A lysine stands beside a tyrosine in the middle of this binding site, offering a positive charge on a helical face rich in aromatic rings. The target is coiled-coil-helix-coiled-coil-helix domain-containing protein 7 from Polyphaga, or possibly one domain of it. All the structures and binding changes described here are computed predictions, not measurements.

The target sequence: MKNKNAELYNPCLKEQNLTYKCYDRNNYDREKCFFEIENYKACKKFWGEVSSFRRRQGIKPLLPPVEEREKIREEYLTKKNKQN

The starting design, an 82-residue minibinder: MSEKEKIENRKLLLNLAFFFDNIIMKAMAESDMAMDELMDLDEEVDERLEKVQGLSLEDILKAYREVARMVADVLEEIKKRQ

Predicted complex (target, then binder):
Amino acid sequence: MKNKNAELYNPCLKEQNLTYKCYDRNNYDREKCFFEIENYKACKKFWGEVSSFRRRQGIKPLLPPVEEREKIREEYLTKKNKQN
Amino acid sequence: MSEKEKIENRKLLLNLAFFFDNIIMKAMAESDMAMDELMDLDEEVDERLEKVQGLSLEDILKAYREVARMVADVLEEIKKRQ
């Protein structure tokens, strides 16, 4: 599977790779990688929510282009902190 | 089962989990309509694969069949609504 193609579909590729690295250095023991796994799950949930919001607003593409993702992540973290 | 076999089978299970993650993410990128259902599917897949306790190849293949069927059924249902 090519990383460039996966990056288009997987906005959490960095988090997935960090999880893989944790498993690889810990004999694939899931419990030792709890934080990396939860970070990856949170990333998946975040981009699913962003895509769902964009769908409701009629914005395409549903998954933002690669070059916009960092800015959107930063904006989301700022808005979430204010809403809490 | 030897410690080496356990490690190899844990790795196999992780690779299966990421394989299904990638399929579901691709479906999310390609589907206009079913984002919440695909998010729920991703969580269910994660949960099912995390519960594999025995780590035998047989247990892993059983989990694979169950998850593959579940993913295929959900994706077909979404496609019918398009």

That lysine is the target's K44, and it pairs with the binder's D21, D42 and D46. The binder's first helix runs along target Y28, Y23, Y20, Y40 and Y9. A loop then passes target K60, and the second helix returns past target S52, S51 and G48. Each step edits the binder and is compared with the baseline, the best design so far.

Relative to the baseline, N15M seems to leave predicted complex formation unaffected. In the first helix, asparagine only grazes target Y20, whereas methionine rests against it. The added contact brings no clear benefit, and the edit is dropped.

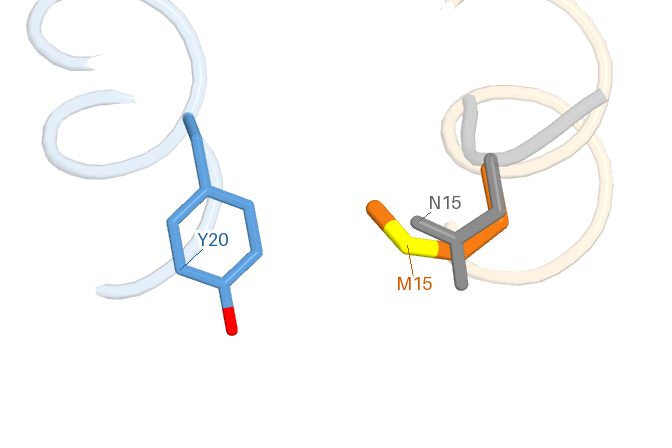
N15M beside target Y20, with the old side chain in gray, the new one in orange and the target's residues in blue. These views use one predicted model apiece and draw its polar contacts as dashes; the discussion ignores those that don't recur across predictions.

For K11L/N22Y/E50W, the predicted verdict is detrimental. Leucine keeps the lysine's contact with target Y28, but tyrosine gives up the hydrogen bond from binder N22 to target Q16. In the second helix, tryptophan reaches target Y23 at the expense of a salt bridge to target K41. The lost polar pairings may outweigh the new packing, and the baseline stays.

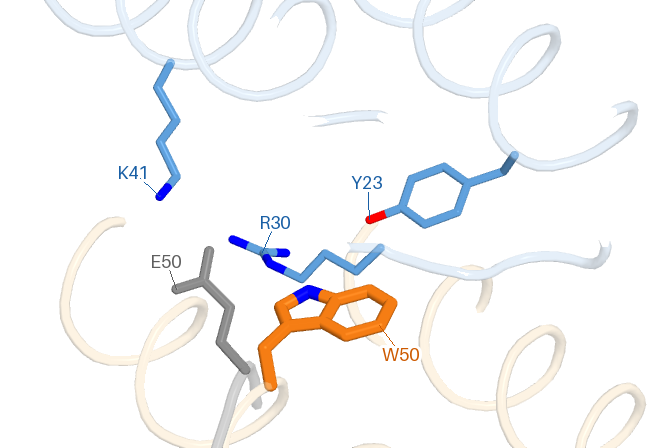
E50W with target Y23, R30 and K41.

With L14A/E43V in place, the target is predicted to be engaged less well than by the baseline. Binder L14 lies against three tyrosines, target Y20, Y23 and Y28; alanine loses Y20, and the binder shifts position. Binder E43 hardly meets the target, so the shortened leucine is the likelier cause. Neither edit is kept.

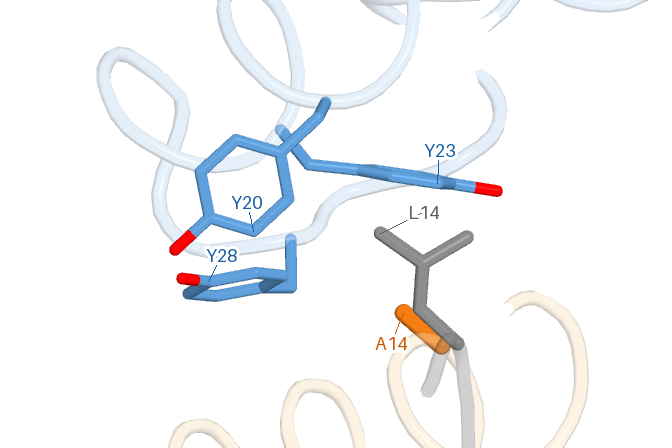
L14A among target Y20, Y23 and Y28.

Computationally, the binder carrying D36E binds comparably to the baseline. The longer acid on the second helix keeps its hydrogen bond to target S52 and adds a salt bridge to target R56. Exposed charge pairs compete with water, which may explain the lack of gain. Aspartate stays.

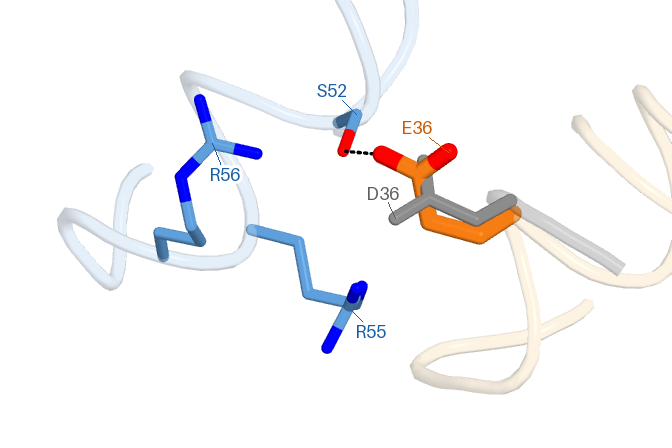
D36E with target S52, R55 and R56.

K26P is predicted to disfavor complex formation relative to the baseline. Both side chains touch target Y9, but neighboring binder M25 loses contact with target Y40. Proline cannot donate a backbone hydrogen bond and probably disturbs the first helix, so lysine remains.

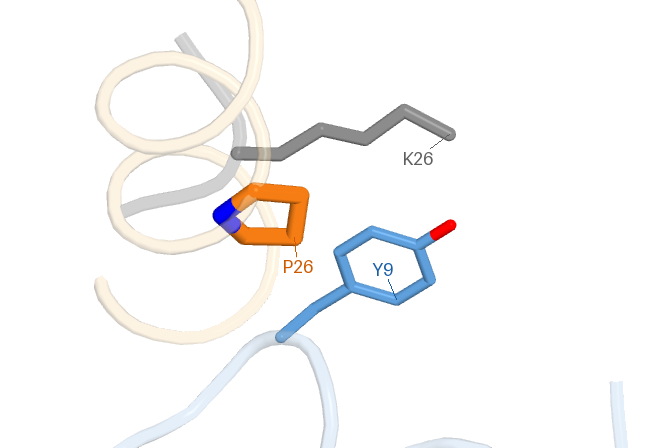
K26P next to target Y9.

The prediction for M35L comes back beneficial. Near the start of the second helix, methionine lies against target S51 and L62, while leucine settles against target S51, S52 and R55. The compact, branched side chain may fit this stretch of helix more snugly. Farther along, binder E50 gains a salt bridge to target R30, and binder Q53 meets the same arginine. This variant becomes the baseline.

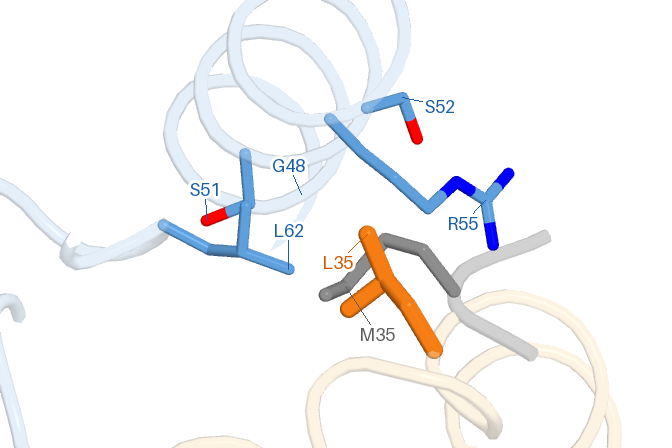
M35L with target G48, S51, S52, R55 and L62.

With K11P/F18Y/N22M in place, predicted engagement is far worse than the baseline's. Proline loses target Y28 and may distort the first helix. Binder F18 touches target Q16, T19, Y20 and Y40, but its replacement keeps only Y20. Methionine cannot reproduce the hydrogen bonds that binder N22 now makes to target N10 and Q16. The whole binder shifts, no single edit can be blamed, and all are discarded.

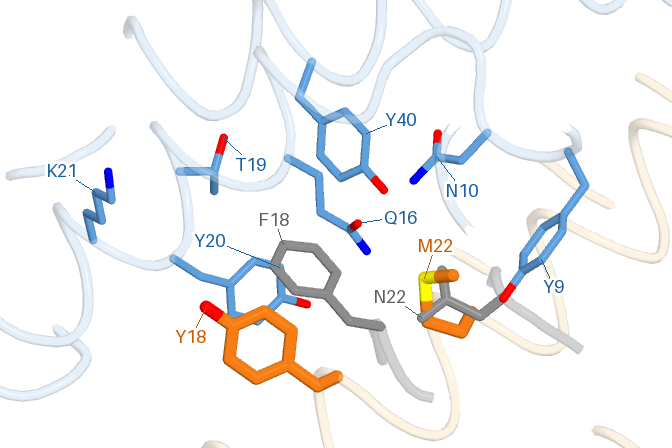
F18Y and N22M with nearby target residues, including N10, Q16, Y20 and Y40.

In the computation, N15S/L35M/D36Q binds unfavorably compared with the baseline. Serine loses a hydrogen bond that binder N15 makes to target Y20 in this baseline, and neutral glutamine loses the salt bridge from binder D36 to target R55. Methionine touches target S51 but not S52 or R55. Undoing the earlier leucine gain plausibly contributes, and the baseline stands.

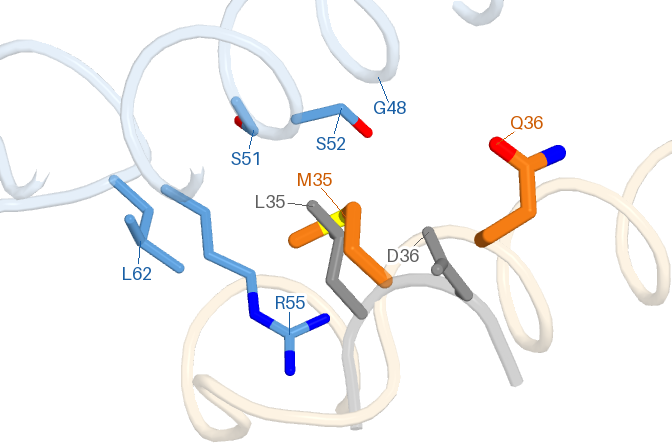
L35M and D36Q near target S51, S52, R55 and L62.

Relative to the baseline, A29Y/A68S appears to favor the modelled complex. At the end of the first helix, alanine scarcely reaches target Y9, whereas tyrosine spreads its ring against target L8 and Y9. Position 68, in the third helix, has no lasting contact before or after. Covering that nonpolar patch is the probable benefit, though the edits are not separated. Both enter the baseline.

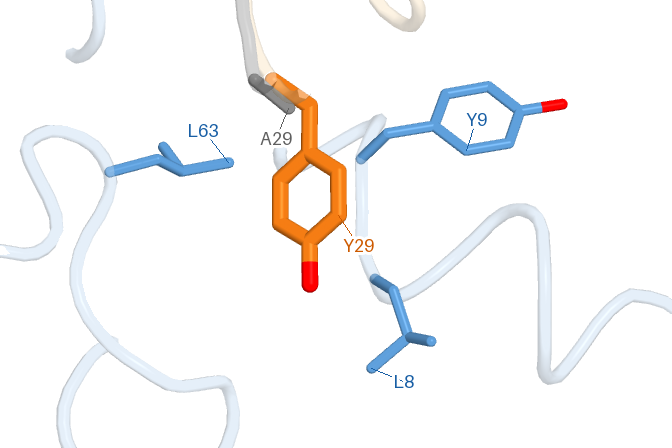
A29Y with target L8, Y9 and L63.

D21K receives a detrimental verdict in the prediction. In the middle of the first helix, aspartate hydrogen-bonds to target Y40 and forms a salt bridge with target K44. Lysine loses both bonds and sets one positive charge beside another, while binder N22 and M25 also lose contacts. This lone edit suggests that the spot suits an acid, and aspartate is retained.

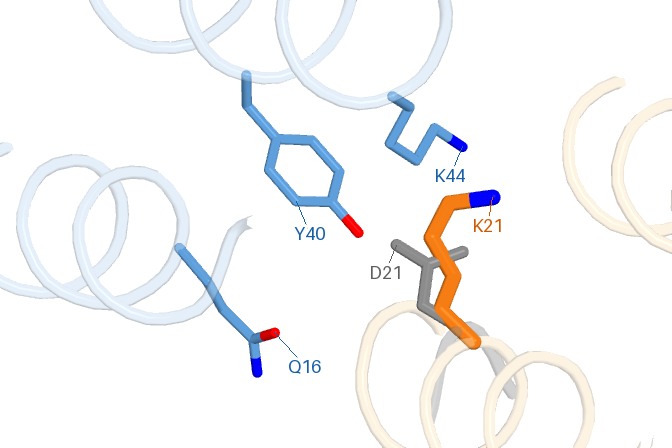
D21K with target Q16, Y40 and K44.

With D21Y/Y29F/E50F in place, the target is expected to be held less well than by the baseline. Tyrosine at 21 lies against target N10, Y40 and K44, but without the aspartate's hydrogen bond or salt bridge. Phenylalanine at 29 preserves the contacts with target L8 and Y9, while at 50 it trades a salt bridge to target K41 for packing. Rings seem a poor exchange for the two acids, and the baseline is unchanged.

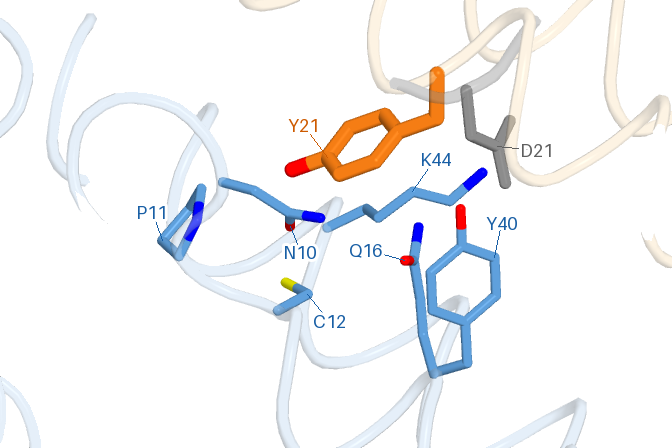
D21Y with surrounding target residues, including N10, Y40 and K44.

Computationally, D42E binds about as well as the baseline. Either acid on the second helix lies along target K44 and pairs with its charge, so the extra length seems to matter little. The edit is not adopted.

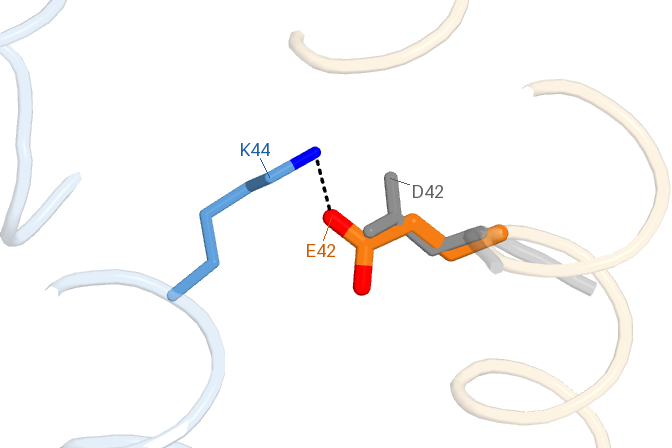
D42E beside target K44.

Against the baseline, D21E/K26W is predicted to disfavor complex formation. Glutamate keeps the bonds to target Y40 and K44, and tryptophan still touches target Y9. Binder D46 loses its salt bridge to target K44, but otherwise the contacts offer little explanation. Both edits are set aside.

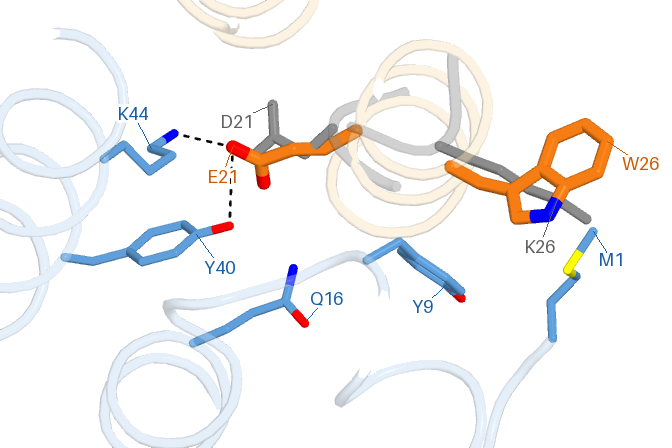
D21E and K26W near target Y9, Q16, Y40 and K44.

The computed verdict on I7A/Q53R is inconsequential. Early in the first helix, alanine loosens the isoleucine's contact with target N27. In the loop after the second helix, arginine adds contact with target R30 but brings a like charge close. These edges of the site appear forgiving, unless the effects cancel, and the baseline stays.

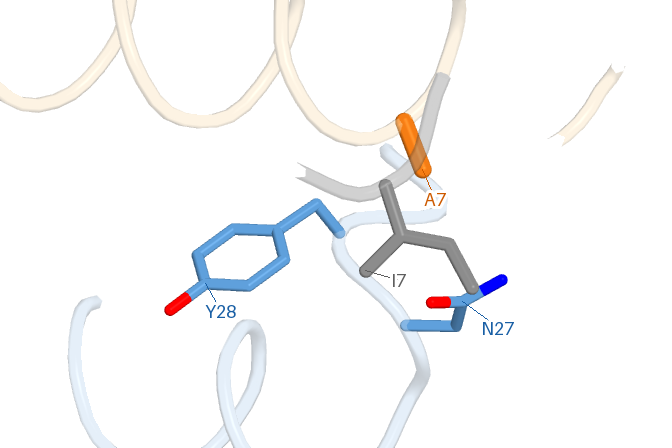
I7A near target N27 and Y28.

With D32E/M33D/D42M in place, the target is engaged better than by the baseline, according to the prediction. In the loop between the first two helices, glutamate keeps the salt bridge to target K60 and the contact with L62, adding contact with P61 and a hydrogen bond to the L62 backbone. Aspartate at 33 loses a backbone hydrogen bond to target R55. Methionine at 42 still lies along target K44, without a salt bridge. The glutamate's longer reach is an appealing explanation, but it is not isolated. All three edits join the baseline.

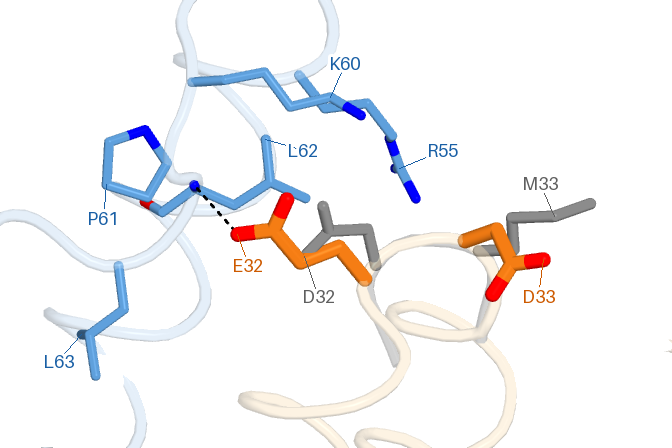
D32E and M33D with target R55, K60, P61, L62 and L63.

The binder carrying K26A/Y29A is computed to bind unfavorably compared with the baseline. Alanine at 26 still touches target Y9, but alanine at 29 loses target L8 and only brushes Y9. This fits the earlier inference that a ring at 29 helps, although the lysine may matter too. Both original residues stay.

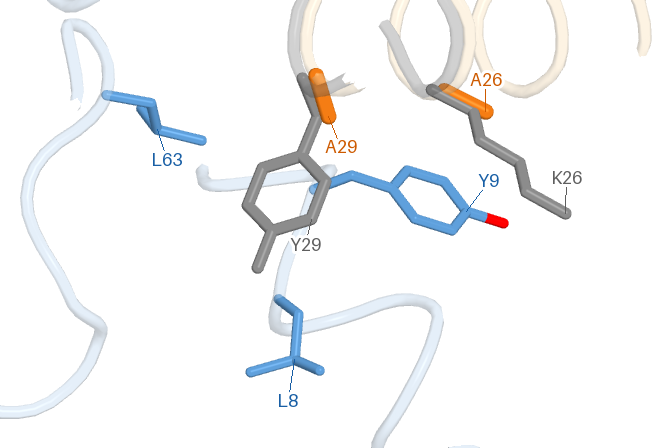
K26A and Y29A with target L8, Y9 and L63.

Relative to the baseline, R10G seems to make no difference to predicted complex formation. Arginine in the first helix rests on target Y28, which glycine hardly touches. That contact appears dispensable, but removing it gains nothing, so the edit is dropped.

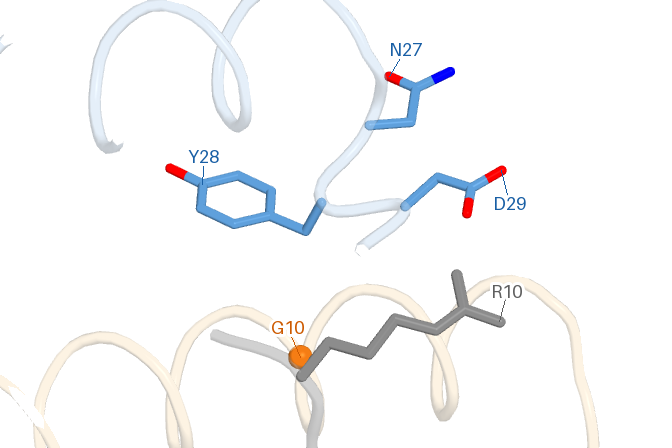
R10G near target N27, Y28 and D29.

For R10E/N22A/D46Y, the prediction is detrimental. Glutamate largely leaves target Y28, and alanine loses the hydrogen bonds to target N10 and Q16. Tyrosine at 46 swaps a salt bridge with target K44 for a hydrogen bond and packing with target K41. Since glycine is tolerated at 10, suspicion falls on the other two edits, though a new negative charge could also hurt. None is kept.

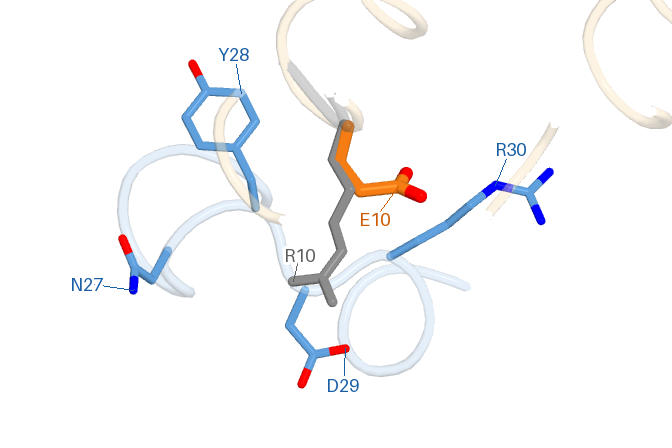
R10E near target N27, Y28, D29 and R30.

With K11W/F18K/D36Y in place, modelled engagement matches the baseline's. Tryptophan keeps contact with target Y28. Lysine at 18 loses target T19 and Y40 but still lies against Q16 and Y20, with a backbone hydrogen bond to the latter. Tyrosine at 36 replaces the salt bridge to target R55 with packing on S52 and R55. Gains may offset losses, so F18 is not indispensable in this combination. The baseline remains.

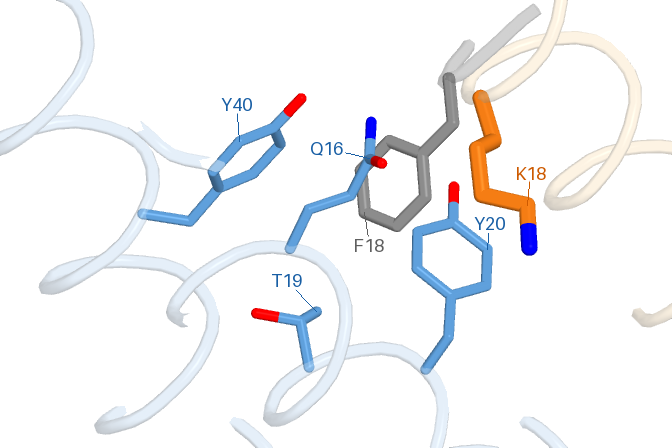
F18K with target Q16, T19, Y20 and Y40.

The best design overall carries A29Y/D32E/M33D/M35L/D42M/A68S. It is predicted to bind far better than the starting design, and its interface is modelled with confidence.

Its sequence: MSEKEKIENRKLLLNLAFFFDNIIMKAMYESEDALDELMDLMEEVDERLEKVQGLSLEDILKAYREVSRMVADVLEEIKKRQ

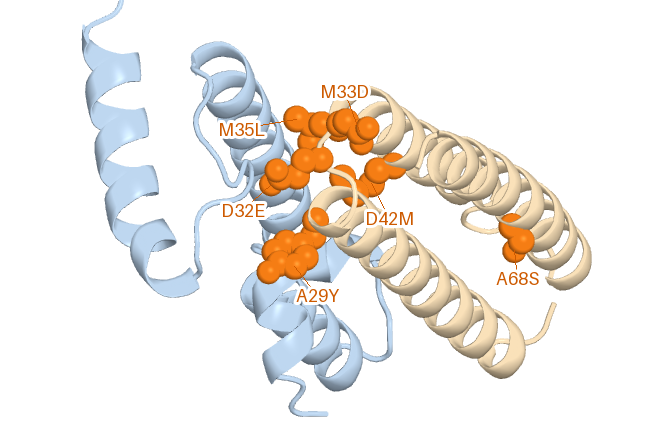
The final complex, with the target in pale blue, the binder in pale orange and the side chains that differ from the start as orange spheres.

For this target, the predictions favor a binder that combines nonpolar packing with a few well-placed polar groups. The clearest evidence, from single edits, supports aspartate at binder position 21, facing target Y40 and K44, and leucine at 35, against the target helix around S51. Combined edits point to an aromatic ring at 29 over target L8 and Y9, leucine at 14 among the target's tyrosines, and glutamate at 32 reaching target K60 to L62. They also support keeping asparagine at 22 for target N10 and Q16 and, more tentatively, acids at 46 and 50 near target K44, K41 and R30.

Binder positions 7, 10, 15 and 36 allow some variety, and 42 appears to need no charge as long as it lies along target K44. Phenylalanine at 18 makes broad contact but can be replaced in at least one setting. The predictions discourage proline within the first helix, a positive charge at 21, and shrinking 14 or 29 to alanine. They also give little reason to trade the polar bonds at 21 and 22 for bulk.